# Reworking a Helical Minibinder against an Immunity Protein 63 Domain

One phenylalanine stands out on the target's surface: it sits on a helix, with more aromatic side chains close by, and the binder meets it with aromatic side chains of its own. The target is an Immunity protein 63 domain-containing protein from an unclassified *Pseudodesulfovibrio*, and the binder is a helical minibinder.

Target sequence: MKTIKELQNELLRIGQIINANEDYLRIGEGVDVIIDVKIHGDEYHYIVIERGNEQKRIITNSSFELMFLFISSAAFSLSSRYAANNKIPGQDFRRLMFQHYLELLRRIGPRWEKRGQQKIDEILKKYPYEDE

Starting binder sequence: MLEEKVEIAIKVLDLYSKEGEYKIATSAIRSFIEFSDFFAAENVKKELKEKIEERIKETKDEEYKKALEKILKAID

A model of the two together, with the target as the first chain:
Amino acid sequence: MKTIKELQNELLRIGQIINANEDYLRIGEGVDVIIDVKIHGDEYHYIVIERGNEQKRIITNSSFELMFLFISSAAFSLSSRYAANNKIPGQDFRRLMFQHYLELLRRIGPRWEKRGQQKIDEILKKYPYEDE
Amino acid sequence: MLEEKVEIAIKVLDLYSKEGEYKIATSAIRSFIEFSDFFAAENVKKELKEKIEERIKETKDEEYKKALEKILKAID
């Protein structure tokens, strides 16, 4: 188990590797939406809070999975902006976005890229590419 | 940060809608909702809904309107 301080330090270190906006990586801090982390026994609780109201809670005993929730959000922000600025007519927007998202995660390490691919696979199972 | 996510989602919606690529536009928005936990926040969802509703009111394209209504149902 990592402490909240150790998690925060590691998130910021990893964020620098991909030049992430650190606002996505702050635990318990934010303007409109706050992502907080609580430790209950062997579990991390990742909590989405808006103006004091809990909107979502994800529970895991894995510090890697917990950090992935933060890093994935930061990488998504970067990759969605990249794809929007480099739009390819007729191609599903998400092809370029997912390619860049995986590239960012690979800079951190192959375990991160593999986990990111799993998230993409889950989404594509629900919403296959729509290249007309 | 929250404005950024809604702004990017709407930018993508509009860019592809101009070209009649409604399926690409709407699938991107649905994926954004699944991809980011920030879309669990009520104000983020409300802002996205309002912008989609504006487009439903403005468009004369029934195919686009139908696609946008599907997105509204998927939010929540």

That phenylalanine is target Phe76. Around it lie target Phe93, Met97, Phe98, Tyr101 and Ile123, a largely nonpolar patch. Its surroundings are charged: target Arg81, Lys87, Arg94 and Lys119 are basic, while target Asp32, Glu50, Glu130 and Glu132 are acidic. The starting binder lays its first two helices over the patch and brings the start of its third helix to target Glu50.

Every verdict on binding below is drawn from modelled structures; no experiment has tested any of them. Each step changes the template, meaning the best design so far, and a changed design replaces the template only if it is predicted to be better.

## Step 1: I8P and F35H

The mutations I8P, in the first helix, and F35H, in the second, are together predicted to be severely damaging, so the template stays as it is. In the template, binder Ile8 rests on target Ser80 and Arg81. Binder Phe35 reaches target Phe76, Phe98, Tyr101, Lys119 and Ile123, and its backbone hydrogen-bonds to Lys119. With both changes, the model no longer places either residue dependably. Proline tends to break a helix and histidine is more polar than phenylalanine, so either could plausibly contribute; the pair cannot be separated here.

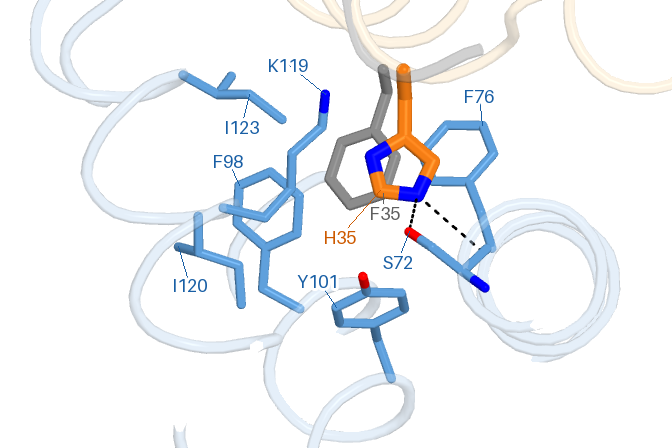
Close-up of F35H, with the old side chain in gray, the new one in orange and target residues, including Phe76, Phe98, Tyr101 and Lys119, in blue. Throughout, dashed lines are the polar contacts of just the one model drawn; the discussion ignores those that don't recur across predictions.

## Step 2: A41Q

The mutation A41Q, in the loop before the third helix, is predicted to be damaging, and the template is kept. Binder Ala41 touches target Glu50; Gln41 holds no lasting contact with the target. Farther away, binder Lys11 loses its contacts with target Ala84 and Asn85, while binder Asp37 gains a salt bridge with target Lys119. A likely reason is size: glutamine is much larger than alanine and finds no partner here.

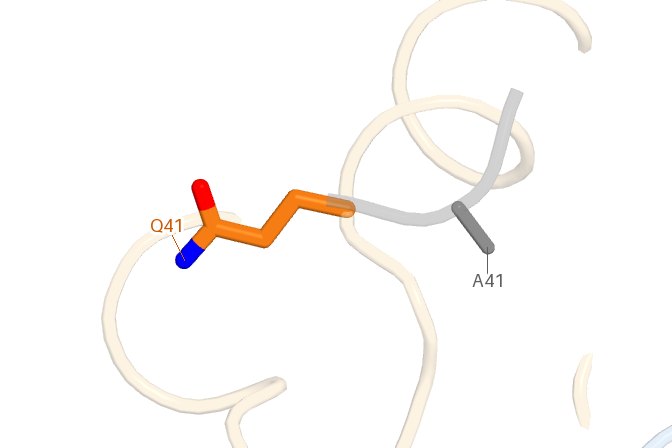
Close-up of A41Q, with the old binder laid onto the new pose and no target residue near enough to be drawn.

## Step 3: N43Y

At the start of the third helix, N43Y is predicted to be damaging; the template does not change. Binder Asn43 meets target Glu50 in two ways, through a backbone hydrogen bond and through its side chain, which both hydrogen-bonds to the glutamate and packs against it. Tyr43 keeps only the backbone bond. Binder Ala41 also loses its contact with Glu50. The lost side-chain contacts may matter, but they do not prove the cause.

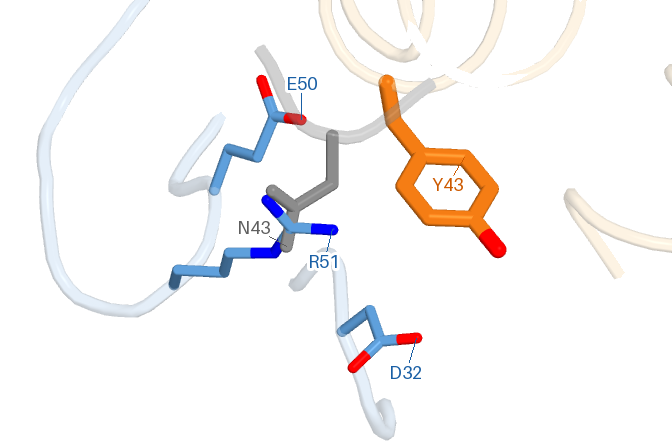
Close-up of N43Y beside target Asp32, Glu50 and Arg51.

## Step 4: L2I

The mutation L2I, at the beginning of the first helix, is predicted to be tolerated, with no real change in either direction. The template therefore remains. Binder Leu2 lies against target Asp32 and Val33, and Ile2 keeps only the contact with Val33. The two side chains are equally greasy and similar in size, which probably explains the small effect.

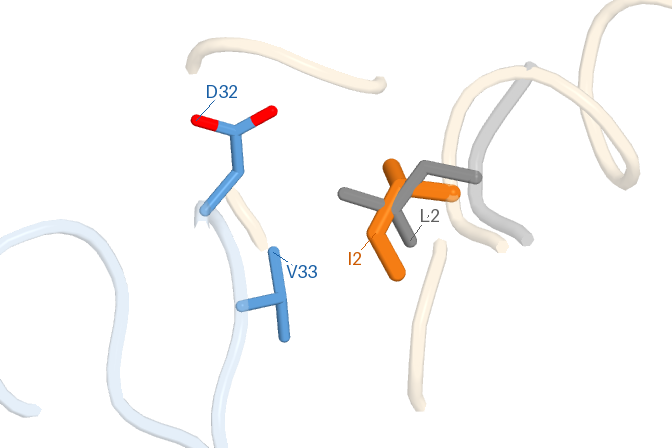
Close-up of L2I beside target Asp32 and Val33.

## Step 5: S31E

In the second helix, S31E is predicted to be damaging, and the template carries on unchanged. This may surprise, because the new side chain gains contacts. Binder Ser31 makes a hydrogen bond to target Arg94; Glu31 makes a salt bridge with the same arginine and also lies against target Met97, Phe98 and Ile123. Meanwhile, neighbouring binder Phe32 loses its contact with Met97. Perhaps the bulkier side chain crowds a place that suits a small one.

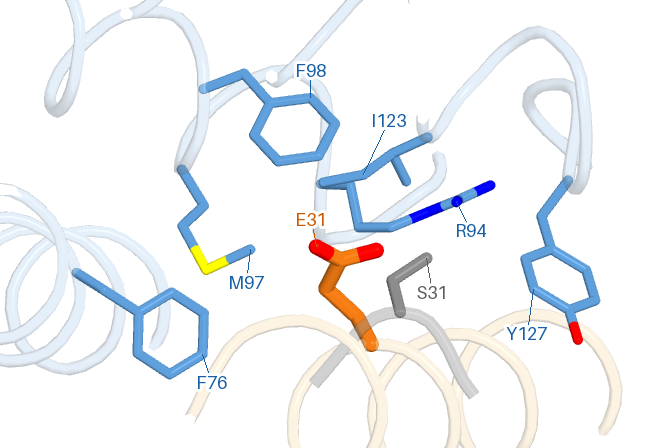
Close-up of S31E, with target Arg94, Met97, Phe98 and Ile123 among the residues drawn.

## Step 6: Y22F and F35Y

Two second-helix mutations, Y22F and F35Y, are jointly predicted to be damaging, so the template holds. Binder Tyr22 has no lasting contact with the target, and Phe22 only grazes target Glu132. More changes at position 35: Tyr35 still lies against target Phe76, Lys119 and Ile123, but it loses Phe98, Tyr101 and the backbone hydrogen bond to Lys119. The added hydroxyl may sit poorly in a nonpolar pocket, though Y22F cannot be ruled out as a contributor.

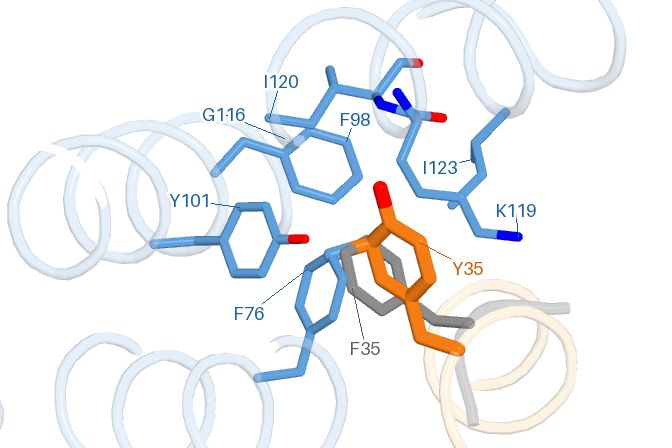
Close-up of F35Y, with target Phe76, Phe98, Tyr101, Lys119 and Ile123 among the residues drawn.

## Step 7: E4Q and Y16F

The first-helix mutations E4Q and Y16F are, as a pair, predicted to be damaging, and the template stays. Binder Glu4 forms a salt bridge with target Arg81 and hydrogen bonds to target Tyr24 and Ser77. Gln4 makes only slight contact with Tyr24, Arg81 and Asn21. Phe16 still packs against target Lys87 and Phe93 but loses the side-chain hydrogen bond that Tyr16 makes to the backbone of target Gln91. Both changes remove polar partners, glutamine by giving up a negative charge that suits Arg81, so the blame cannot be divided.

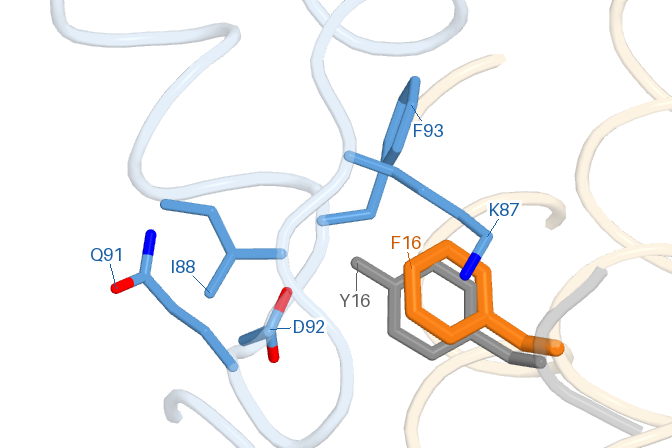
Close-up of Y16F, with target Lys87, Gln91 and Phe93 among the residues drawn.

## Step 8: N43L

Position 43 changes again, and N43L is predicted to be damaging; the template is unaltered. Leu43 keeps the backbone hydrogen bond to target Glu50, still packs against that residue and adds a contact with target Asp32. What disappears is the asparagine side chain's hydrogen bond to Glu50, along with the contacts of binder Ala41 with Glu50 and of binder Leu2 with Asp32. These mixed gains and losses do not settle why the design does worse.

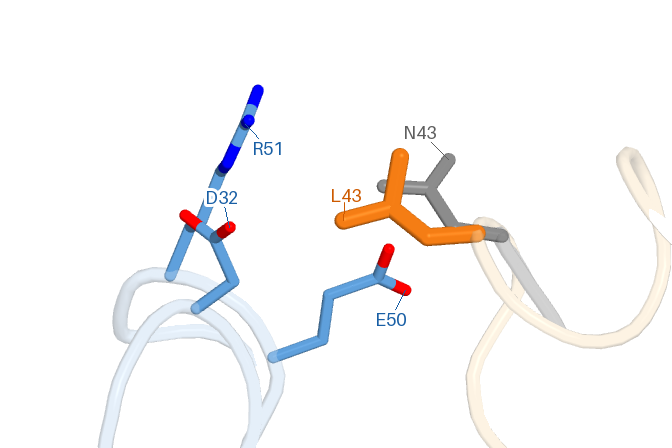
Close-up of N43L beside target Asp32, Glu50 and Arg51.

## Step 9: F35K

The mutation F35K, tested alone, is predicted to be severely damaging, and the template is retained. The phenylalanine's contacts with target Phe76, Phe98, Tyr101, Lys119 and Ile123 are replaced by a lysine that the model cannot place with confidence. The probable reason is charge: a positive side chain is a poor match for a greasy pocket that already has Lys119 beside it.

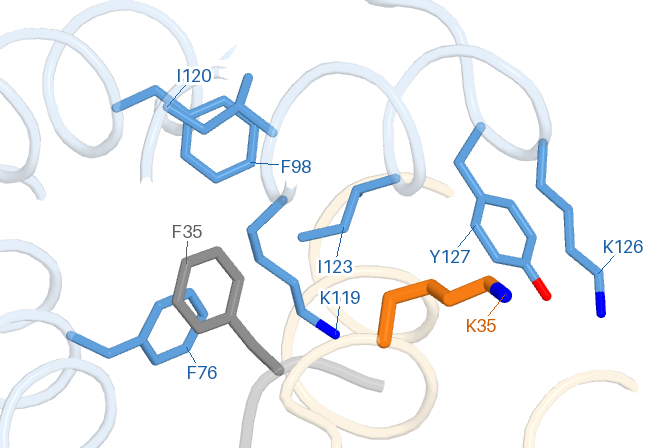
Close-up of F35K, with target Phe76, Phe98, Lys119 and Ile123 among the residues drawn.

## Step 10: K23A and I24H

Two neighbours in the second helix change here, K23A and I24H. The combination is predicted to be damaging, leaving the template in place. Ala23 still touches target Glu130, as binder Lys23 does. His24 keeps the contacts of Ile24 with target Asp92 and Glu130, then adds Gly90, Gln91 and a side-chain hydrogen bond to the backbone of Glu130. The extra contacts do not bring a better prediction. Losing lysine's positive charge near an acidic residue may be one cost, but the test does not isolate it.

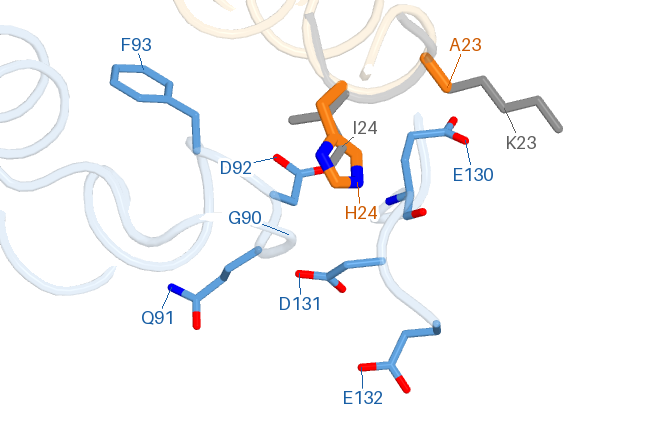
Close-up of K23A and I24H, with target Gln91, Asp92, Glu130 and Glu132 among the residues drawn.

## Step 11: L15M

The mutation L15M, in the first helix, is predicted to be advantageous, and the template now carries Met15. Binder Leu15 packs against target Lys87; Met15 keeps that contact and adds target Ala84. Methionine is longer and more flexible than leucine while staying nonpolar, which may help it cover both residues.

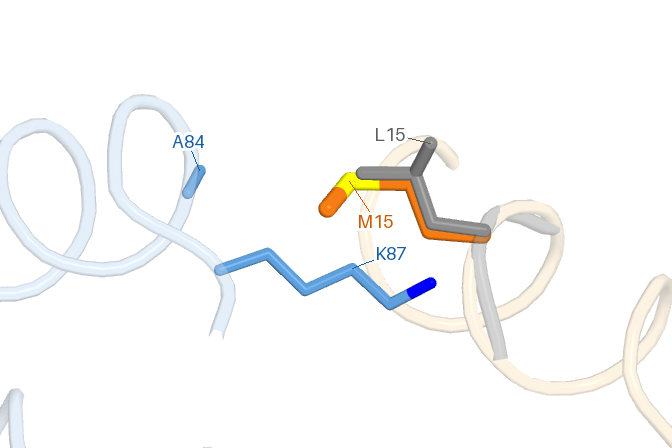
Close-up of L15M beside target Ala84 and Lys87.

## Step 12: E21Y and N43F

The mutations E21Y, in the loop between the first two helices, and N43F, at the start of the third, are together predicted to be advantageous. Both join Met15 in the template. Binder Glu21 only brushes target Gly90, whereas Tyr21 packs against target Glu132. Phe43 keeps the backbone hydrogen bond to target Glu50 but gives up the asparagine's side-chain contacts. Elsewhere, binder Lys5 gains hydrogen bonds to target Tyr24 and Ser77, while binder Glu4 loses its own to the same two residues. Trading a negative side chain for a neutral aromatic one near Glu132 may help, but neither mutation can claim the gain. Nor do the contacts explain why phenylalanine at 43 appears in a better design when tyrosine and leucine did not.

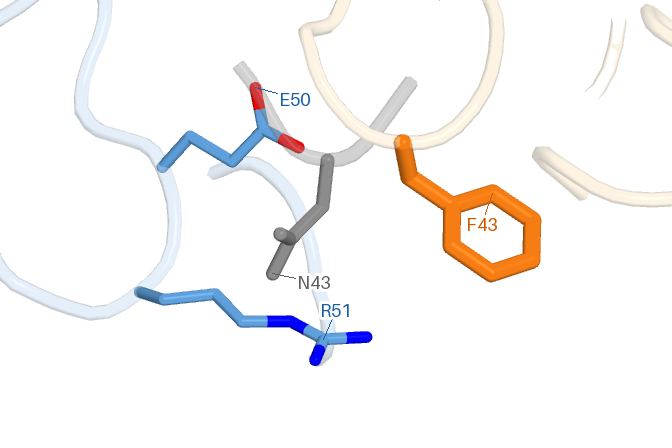
Close-up of N43F beside target Glu50 and Arg51.

## Step 13: F39L

In the loop before the third helix, F39L is predicted to be severely damaging, and the template is kept. Binder Phe39 packs against target Phe76; Leu39 leaves it and touches target Ile35 instead. Binder Lys5 also loses its contacts with target Tyr24. Both side chains are greasy, so the likely difference is the larger aromatic ring, which suits an aromatic partner.

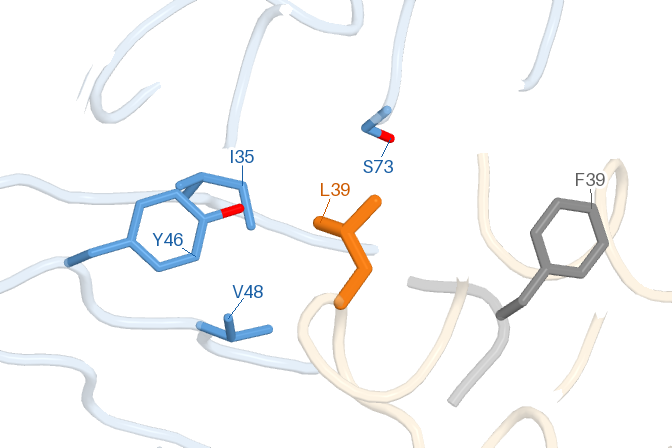
Close-up of F39L, with the old binder laid onto the new pose and target Ile35, Tyr46, Val48 and Ser73 drawn.

## Step 14: L2Y and S31V

The mutations L2Y, in the first helix, and S31V, in the second, are together predicted to be severely damaging; the template does not move. Tyr2 barely meets target Asp32 and loses Val33. Val31 packs against target Arg94, Met97 and Phe98 but cannot make serine's hydrogen bond to Arg94. Binder Lys5 also loses its hydrogen bonds to target Tyr24 and Ser77. Both new side chains are bulkier than the old ones, a plausible shared problem, but their effects remain entangled.

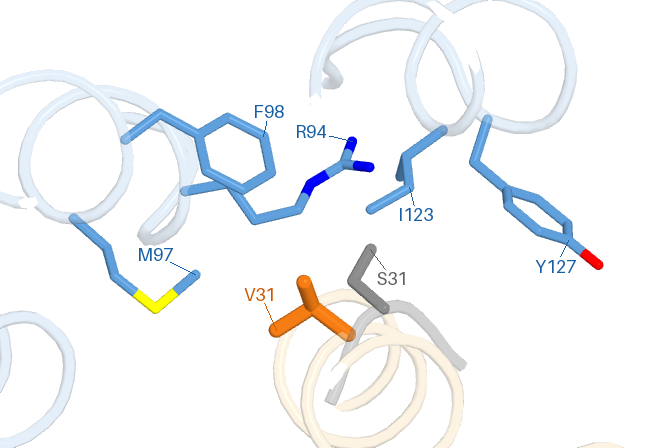
Close-up of S31V, with target Arg94, Met97 and Phe98 among the residues drawn.

## Step 15: K5R

The first-helix mutation K5R is predicted to be severely damaging, despite keeping the positive charge, and the template stands. Binder Lys5 hydrogen-bonds to target Tyr24 and Ser77 and packs against Tyr24. Arg5 turns to target Ser73 and Phe76 instead. Binder Lys11 and Tyr16 also lose hydrogen bonds to the target's backbone. Charge alone evidently does not decide this position; arginine's larger head group may be what fits badly.

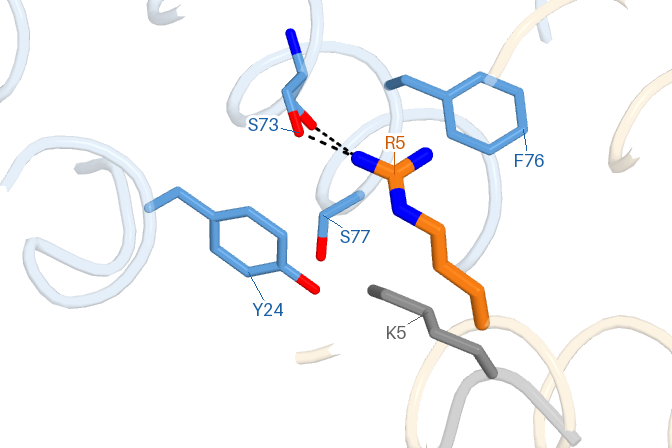
Close-up of K5R beside target Tyr24, Ser73, Phe76 and Ser77.

## Step 16: K5R and R30Y

K5R returns, now with R30Y in the second helix, and the pair is predicted to be severely damaging. The template is again retained. Arg5 makes the same shift from target Tyr24 and Ser77 to Ser73 and Phe76. Tyr30 still packs against target Tyr127 but loses the hydrogen bond made by binder Arg30. Since K5R is severely damaging by itself, this result says little about R30Y.

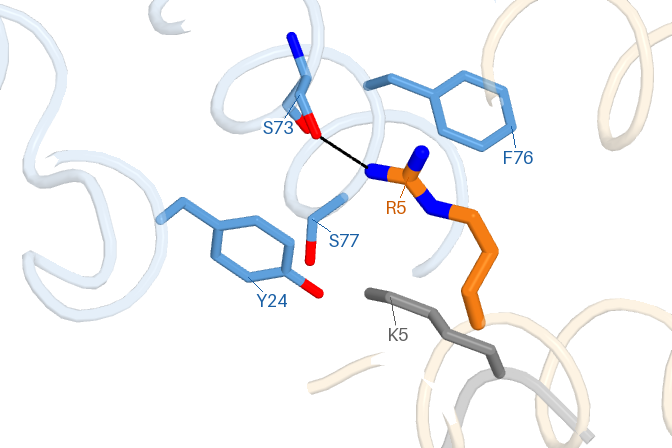
Close-up of K5R, here combined with R30Y, beside target Tyr24, Ser73, Phe76 and Ser77.

## The design that remains

The best design is the template from Step 12, which carries L15M, E21Y and N43F. It is predicted to bind far better than the starting design.

Final binder sequence: MLEEKVEIAIKVLDMYSKEGYYKIATSAIRSFIEFSDFFAAEFVKKELKEKIEERIKETKDEEYKKALEKILKAID

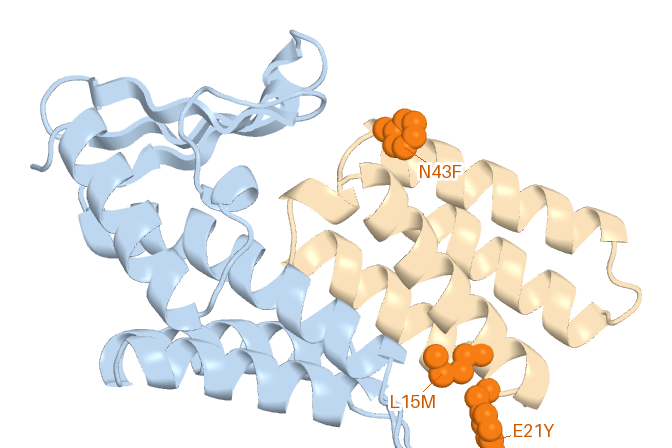
The whole final complex, with the target in pale blue, the binder in pale orange and the changed side chains Met15, Tyr21 and Phe43 as orange spheres.

## What this target wants from a binder

The predictions favor a binder that keeps aromatic, nonpolar side chains over target Phe76. Position 35 is the clearest case: lysine alone is severely damaging, and the designs with histidine or tyrosine also do worse, though each carried a second change. Position 39 likewise favors phenylalanine over leucine.

Around that core, polar partners need a close match. Position 5 favors lysine, facing target Tyr24 and Ser77, and arginine is no substitute. Position 31 favors a small serine beside target Arg94; glutamate does worse alone, and valine does worse alongside L2Y. Glutamate at 4, tyrosine at 16 and lysine at 23 look worth keeping, but they were changed only in pairs, so the evidence is weaker.

At the edges, the predictions favor methionine at 15, against target Ala84 and Lys87, and small alanine at 41. Position 2 accepts leucine or isoleucine. Phenylalanine at 43 and tyrosine at 21 are favored as a pair, with their separate contributions unknown; tyrosine or leucine at 43 does worse in the earlier template.

What to avoid, on these predictions, is charge in the aromatic pocket, bulk where a small residue fits, and the assumption that more contacts mean better binding. S31E adds contacts and still does worse.